User: The target is the anti-sigma factor antagonist from Salinispora arenicola: MGKRGDRFYIEVSERGRVVDVRATGEVDIATVGALRSVLWAAPADSVLRLDLTGVRVLSAAGVRALVAAHLRLRAGGGELVLVRPGPTVARVLRATGLHRVVRVVTDAPDPIADRALIAA

The starting nanobody, numbered sequentially along the chain, is: QVQLVESGGGSVQAGGSLRLSCAASGSIFSINLMAWFRQAPGKGREGVAVIGSGTNYADAVKGRFTISQDNAKNTLYLQMNSLKPEDTAMYYCAASDEGGVNSLDYLELLMEYWGQGTQVTVSS

The two are predicted to dock like this:
């Protein structure tokens, strides 16, 4: 048992129809529940931008959660966008074919970091 | 962990019926989605039917196949009526801890557990 947030944590910012989510750490069977809860809390008509910059591991459980979120958002008129996956995560997205299913953006600004600077 | 075991496959003439069963055991209360897939020789594996909060079917089998579930026995079924030679395939049961999906799109990517398959052969 590690300290709260030392293995995996999520930051959420919501404005209008845009939900900005930044995940940090490892997404595996033990941590995917936290990610799923955040993805499901977003309105189905929202544009959910999931920043993966800090994600070191994306397991098969994580991939399944992203596919489910994509389908839910698409059915509701929204969209899942994956932002800045690192090399390891990008390899997983390619190997599973998820990069062909969900829009992936590699050079977008970090909206959570911008909001954190403003709030501080 | 979940184990899935299919049964009920076999050979039948065109126009006939078969009922496939899939027994689920293990940590089954975490399962929120179950489905049948099939793979014909030389083809990719395709989703046939899915059941969760609702049901959905591939266009090729609508009106002929029915997916159902018996929660008391932890068993998934596929009733296949009016079988055609093109239904010949290995049929697989699959399950996922993800829910809230009522689409066959990308369904294979959602599946965490798979059975070994049961062969269905439909001769003309």
């Amino acid at each position: 048992m590690g300290k709260r947030g030392d293995r995996f944590y999520i930051e959420v910012s919501e404005r209008g129809r845009v939900v900005d989510v930044r995940a940090t750490g490892e997404v595996d069977i033990a941590t995917v529940g936290a990610l799923r809860s955040v993805l499901w809390a977003a309105p189905a008509d929202s544009v959910l931008r999931l920043d993966l910059t800090g994600v070191r591991v994306l397991s098969a459980a994580g991939v399944r959660a992203l596919v489910a979120a994509h389908l839910r958002l698409r059915a509701g008129g929204g969209e899942l966008v994956l932002v800045r996956p690192g090399p390891t995560v990008a390899r997983v997205l390619r190997a599973t074919g998820l990069h062909r299913v969900v829009r992936v953006v590699t050079d977008a600004p970090d909206p959570i970091a911008d909001r954190a600077l403003i709030a501080a | 962990q979940v184990q899935l075991v299919e049964s009920g496959g076999g050979s039948v003439q065109a126009g006939g019926s078969l009922r496939l069963s899939c027994a689920a055991s293990g940590s089954i209360f975490s399962i929120n989605l179950m489905a049948w897939f099939r793979q014909a020789p030389g083809k990719g594996r395709e989703g046939v039917a899915v059941i969760g909060s609702g049901t959905n079917y591939a266009d090729a089998v609508k009106g002929r196949f029915t997916i159902s579930q018996d929660n008391a026995k932890n068993t998934l079924y596929l009733q296949m009526n009016s079988l055609k030679p093109e239904d010949t395939a290995m049929y697989y049961c699959a399950a996922s801890d993800e829910g809230g999906v009522n689409s066959l799109d990308y369904l294979e990517l959602l599946m965490e557990y798979w059975g070994q398959g049961t062969q269905v052969t439909v001769s003309s």

Expert: Every structure here, and every gain, loss or lack of change, is computed rather than measured.

User: The first step makes D105E, Y106W and L109Y in the binder's CDR3. The old residues contact the target's R74, V101 and V67, respectively. What is the predicted consequence for binding?

Expert: Essentially none, so the start remains the running best. E105 keeps the salt bridge to the target's R74, W106 covers its V67, G97, L98 and V101, and Y109 meets its V63, R64 and T96. The binder's D97 loses salt bridges to the target's R36 and R64, perhaps offsetting the added packing.

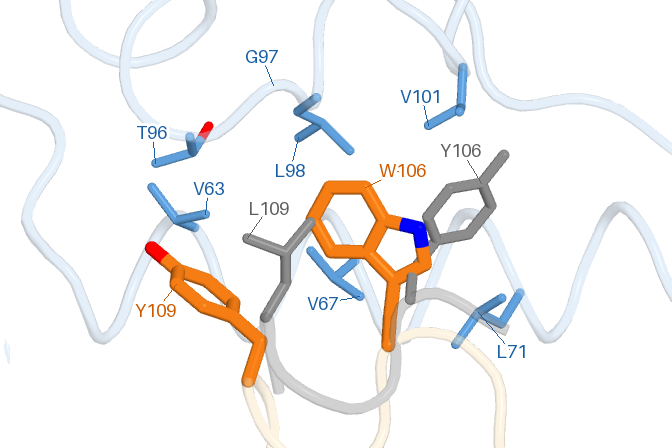
Y106W and L109Y near the target's V63, V67, L98 and V101, with old side chains gray, new ones orange and target residues blue. Here and below, any dashes link polar atoms that lie close in one sampled model; the text goes by what most predictions agree on, which may be fewer bonds.

User: The binder's D105 forms a salt bridge with the target's R74. Does D105N weaken or strengthen the modelled association?

Expert: It weakens it greatly, leaving no reliable pose. Asparagine is similar in size but neutral, so the charge probably matters.

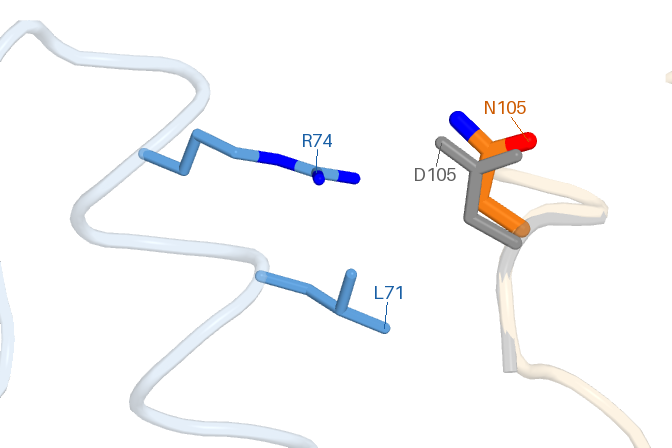
D105N beside the target's L71 and R74.

User: What happens to predicted affinity with S103V, D105E and Y106W? In order, the old residues graze the target's R74, pair with it, and rest on its V101.

Expert: Affinity is predicted to fall. V103 and W106 both reach the target's L71, while its R74 and V101 stay engaged. The binder's D97 again loses both salt bridges, which may contribute, but no swap is isolated.

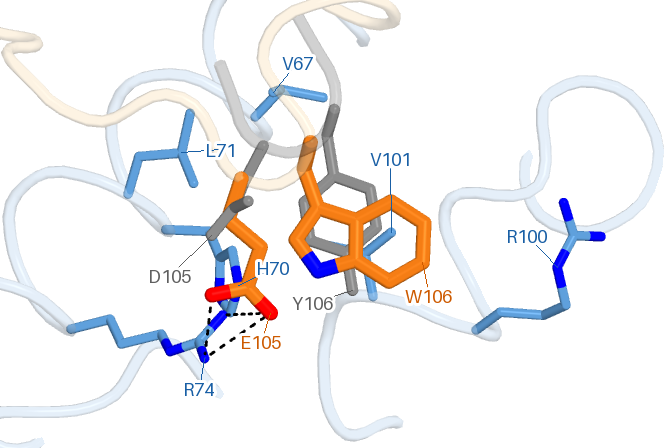
Y106W and D105E near the target's L71, R74 and V101.

User: Next come E98L, L109H and M111W. E98 lies against the target's R36, R64, A65 and A68, with a salt bridge to R36. L109 touches the target's V67, and M111 brushes its R64. What is the computed effect on binding?

Expert: Computed binding becomes far weaker, and the binder cannot be placed confidently. Removing an acid from between two arginines is a plausible cause, though the other swaps could share the blame.

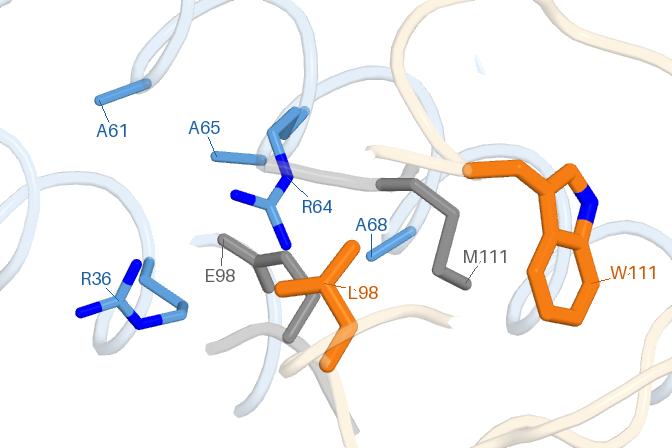
E98L and M111W near the target's R36, R64 and A68.

User: Do G100D, S103K and L109E weaken or strengthen the predicted association? G100 and S103 only skim the target's W40 and R74, respectively, while L109 sits on its V67.

Expert: They weaken it sharply, with no trustworthy pose. Glutamate may be poorly tolerated against a hydrophobic valine, and lysine could repel the target's R74.

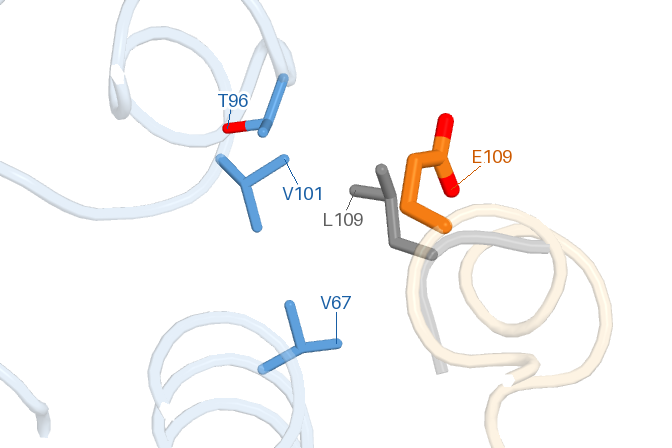
L109E overlaid on the earlier design's pose, near the target's V67, T96 and V101.

User: What about predicted affinity with E98P, Y106F and L110V? E98 pairs with the target's R36, Y106 touches its V101, and L110 nestles against its R64, V67 and A68.

Expert: Predicted affinity plunges, and the docking becomes uncertain. Proline removes the charge and constrains the backbone, while valine has less reach than leucine. Either could disrupt the fit, and the lost tyrosine hydroxyl cannot be judged separately.

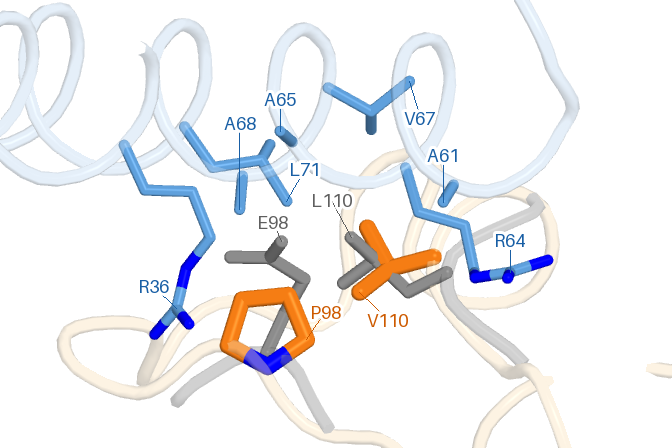
E98P and L110V near the target's R36, R64, V67 and A68.

User: L109 rests on the target's V67. What consequence does L109Y alone have for modelled binding?

Expert: Modelled binding becomes much weaker, without a dependable pose. Tyrosine is tolerated alongside E105 and W106 in the first step, so its fit seems to depend on its neighbors.

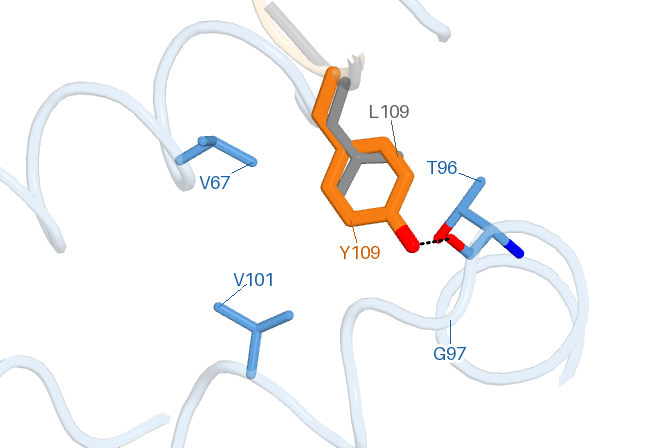
L109Y near the target's V67, T96, G97 and V101.

User: Does D105G, at the residue paired with the target's R74, weaken or strengthen the computed association?

Expert: It weakens it severely, and no convincing complex emerges. Both glycine and asparagine remove the charge, which points to the salt bridge as an anchor.

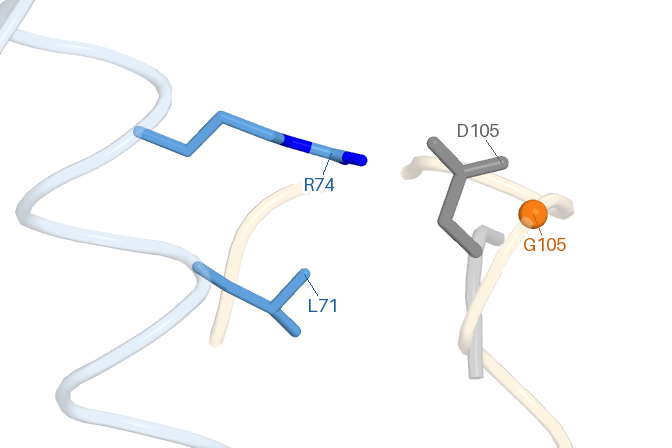
D105G beside the target's L71 and R74.

User: Consider E98D, Y106L and L109F, whose original residues contact the target's R36, V101 and V67, respectively. What happens to expected affinity?

Expert: Expected affinity falls steeply, with the pose in doubt. Aspartate keeps the charge but may be too short to replace glutamate, although the two hydrophobic swaps could also be responsible. The start is still the running best.

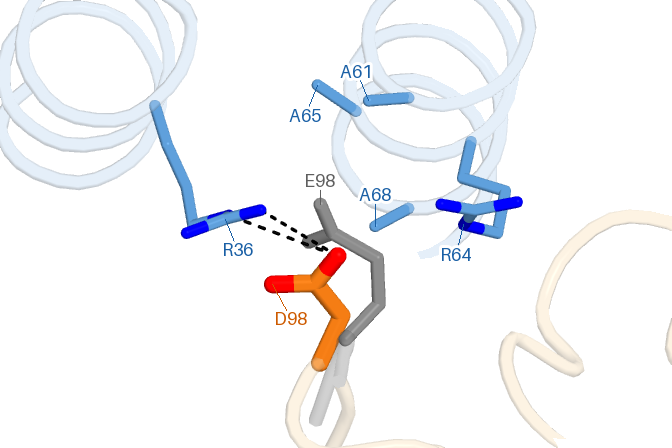
E98D near the target's R36, R64, A65 and A68.

User: Now take F29S in CDR1, with L104F and Y106W in CDR3. F29 and L104 have no steady target contact, and Y106 touches the target's V101. What follows for predicted binding?

Expert: Predicted binding becomes stronger, and all three swaps enter the new running best. W106 spreads across the target's V67, L71, T96, G97, L98 and V101, although the binder's D97 loses its salt bridges. The larger ring plausibly suits this mostly nonpolar patch. Still, earlier combinations containing W106 bring no gain, so S29 or F104 may help indirectly, despite making no steady target contact.

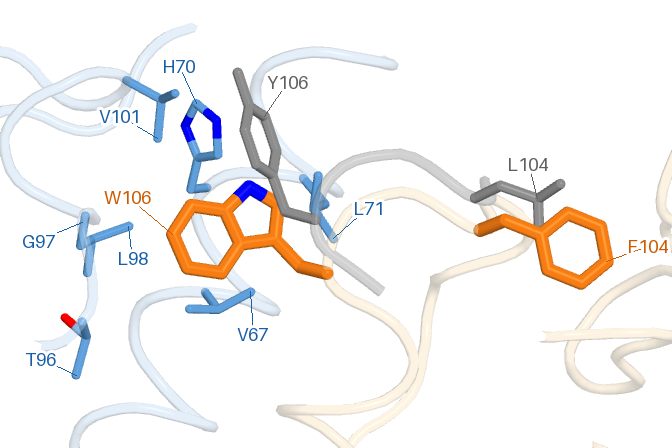
Y106W and L104F near the target's V67, L71, L98 and V101.

User: On this running best, do D97T, L109G and E112W weaken or strengthen the modelled association? D97 now just grazes the target's R36, while L109 and E112 lean on its R64.

Expert: They weaken it greatly, leaving no credible pose. Losing two acids near arginines, along with the leucine side chain, probably strips away both attraction and packing.

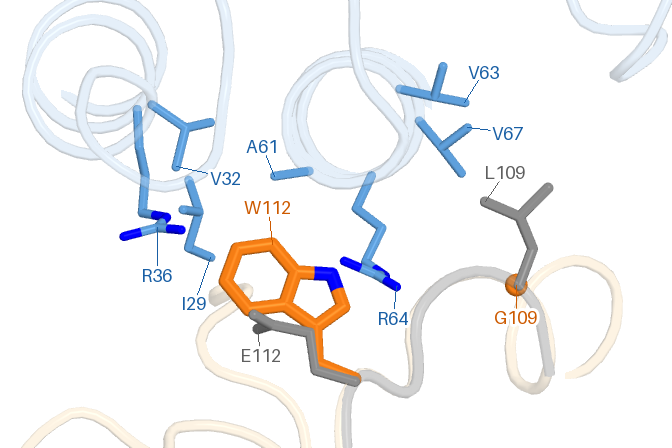
E112W and L109G overlaid on the earlier design's pose, near the target's R36, V63 and R64.

User: What happens to computed affinity with D105E alone, where D105 pairs with the target's R74?

Expert: Computed affinity holds about steady, so D105 stays. E105 preserves the salt bridge and adds packing against the target's L71. Charge appears to matter more than length here.

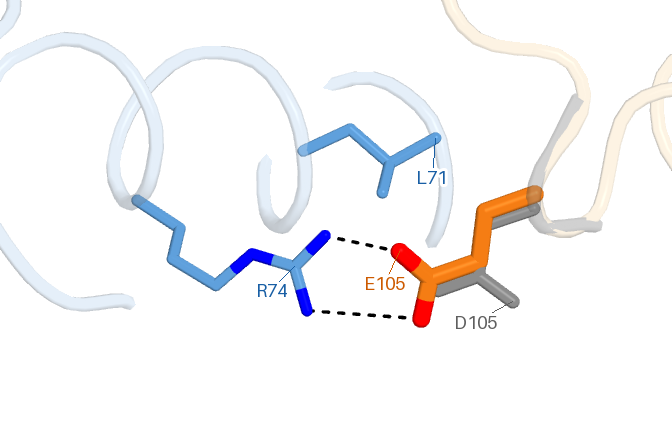
D105E beside the target's L71 and R74.

User: What is the predicted consequence of G99S, D105Y and L110E? G99 brushes the target's W40 and A68, D105 pairs with its R74, and L110 lies against its R64, V67 and A68.

Expert: Binding is predicted to become far weaker, with no reliable placement. The acid at 105 disappears and a charge replaces a well-packed leucine, either of which might be enough.

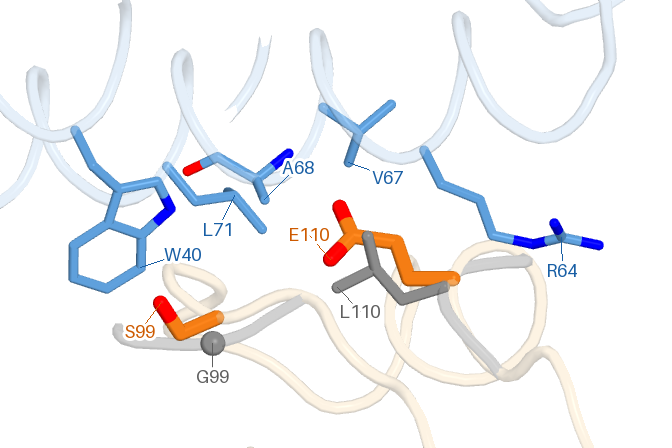
L110E and G99S overlaid on the earlier design's pose, near the target's W40, R64, V67 and A68.

User: L109 packs against the target's R64. Does L109A weaken or strengthen the expected association?

Expert: It weakens it in the model. Alanine scarcely reaches that arginine, and the binder's W106 loses contact with the target's T96. A methyl group seems too small to fill the space.

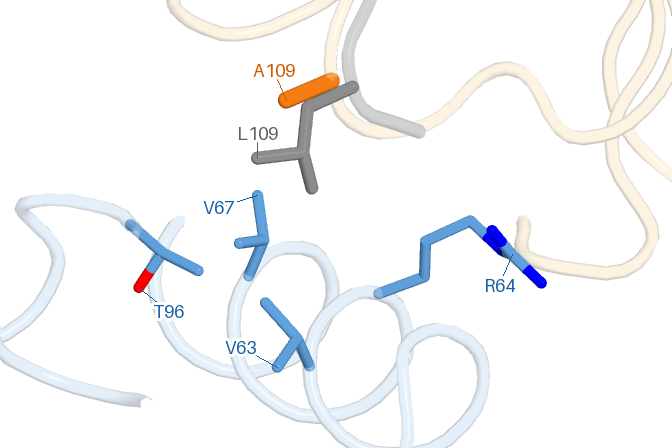
L109A near the target's V63, R64, V67 and T96.

User: And what happens to predicted affinity if that same leucine, lying against the target's R64, undergoes L109Y in the current running best?

Expert: Predicted affinity rises, and Y109 joins the running best. It packs against the target's V63, R64 and V67 and makes a hydrogen bond to R64 that involves the backbone. The binder's D105 gains contact with the target's L71, while W106 gives up the target's T96. The ring probably fills this helical surface better. Since the identical swap is very damaging in the starting design, its benefit depends on the swaps already carried forward.

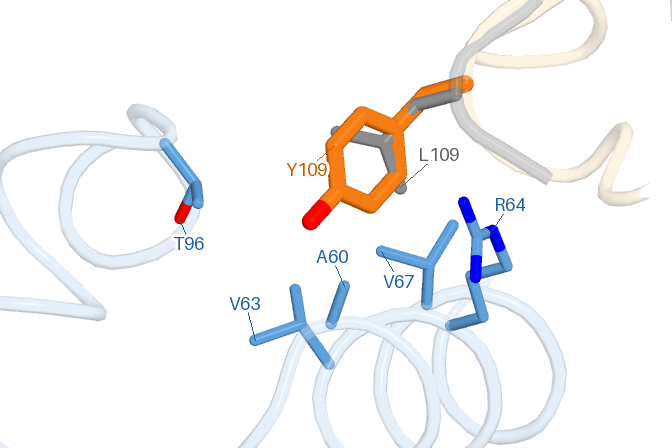
L109Y near the target's A60, V63, R64, V67 and T96.

User: How do G99S, V101L and Y109L affect modelled binding? G99 skims the target's W40 and A68, the binder's V101 sits on the target's A68 and L71, and Y109 covers the target's V63, R64 and V67.

Expert: Modelled binding becomes much weaker. S99 and L101 both lose the target's A68, L109 loses the target's V63 and the hydrogen bond, and D105 comes away from the target's L71. Undoing the tyrosine likely explains part of this, and larger residues at 99 and 101 may unsettle the loop.

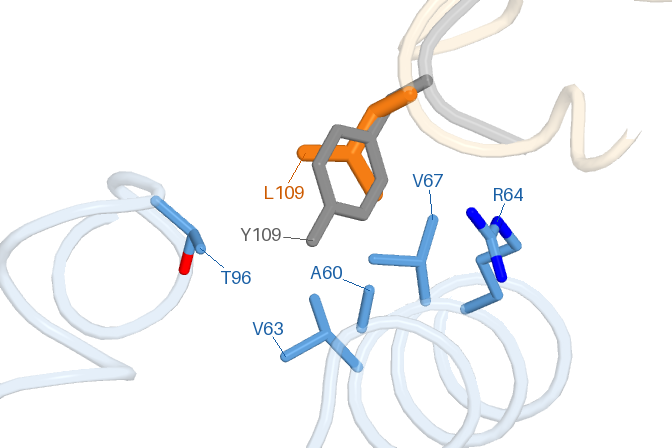
Y109L near the target's V63, R64 and V67.

User: Do D97N, E98Q and G100E weaken or strengthen the predicted association? D97 grazes the target's R36, E98 forms a salt bridge with it, and G100 lightly touches the target's W40 and R72.

Expert: They weaken it drastically, and the pose becomes uncertain. Glutamine keeps roughly the shape of E98 without its charge, again suggesting that this salt bridge matters, though the other swaps cloud the comparison.

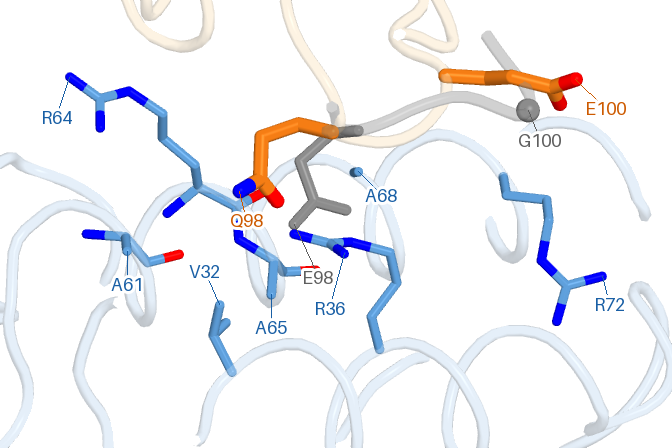
E98Q and G100E overlaid on the earlier design's pose, near the target's R36, R64 and R72.

User: What happens to computed affinity with D97S, G100F and E112D? D97 brushes the target's R36, G100 skims its W40 and R72, and E112 rests on its R64.

Expert: Computed affinity falls. F100 packs against the target's W40 and R72, D112 forms a salt bridge with its R64, and S97 grazes its R36 and W40. These contacts look favorable and do not explain the decline.

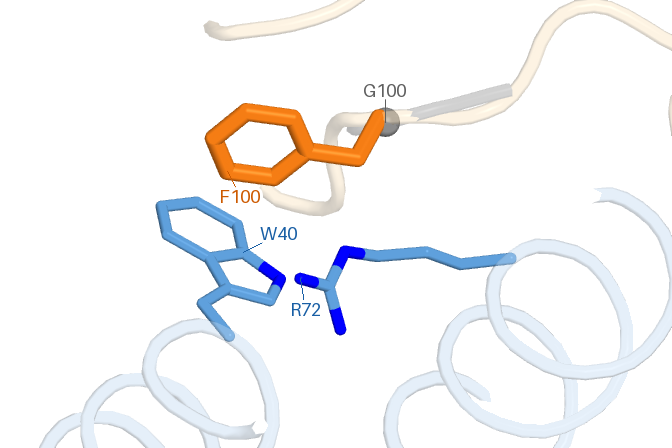
G100F beside the target's W40 and R72.

User: Which design comes out best overall?

Expert: The one carrying F29S, L104F, Y106W and L109Y. It has a confidently modelled interface and is predicted to bind far better than the start.

Its sequence is: QVQLVESGGGSVQAGGSLRLSCAASGSISSINLMAWFRQAPGKGREGVAVIGSGTNYADAVKGRFTISQDNAKNTLYLQMNSLKPEDTAMYYCAASDEGGVNSFDWLEYLMEYWGQGTQVTVSS

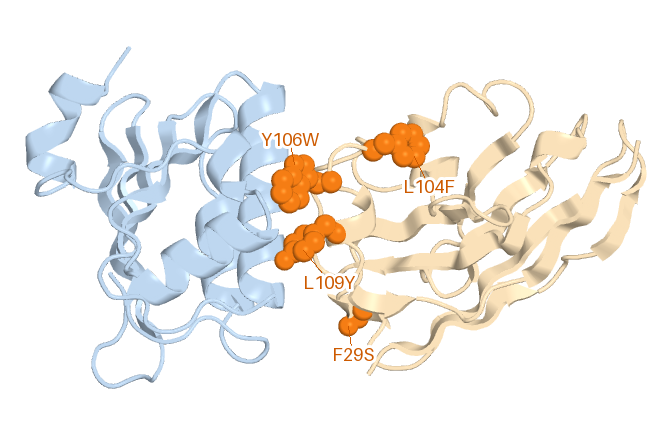
The whole final complex, with the target pale blue, the binder pale orange and side chains that differ from the start as orange spheres.

User: What does this target want from a binder?

Expert: The predictions favor a CDR3 that lays hydrophobic side chains across the target's helices, with acids meeting the surrounding arginines. Position 105 needs aspartate or glutamate for the target's R74. Glutamate appears preferred at 98, pairing with the target's R36, though every swap there comes with others.

For packing, they favor tryptophan at 106 against the target's V67, G97, L98 and V101 and, once S29, F104 and W106 are present, tyrosine at 109 against the target's V63, R64 and V67. The binder's V101 and L110 cover the target's L71 and V67, respectively, and both meet its A68. The binder's E112 rests on the target's R64, and N32 in CDR1 on the target's W40.

The predictions argue against neutralizing 98 or 105 and against shrinking 109. More tentatively, they disfavor charges at 109 or 110 and replacing the glycines at 99 and 100. Extra contacts alone do not ensure a predicted gain, and a swap's value can reverse when the surrounding residues change.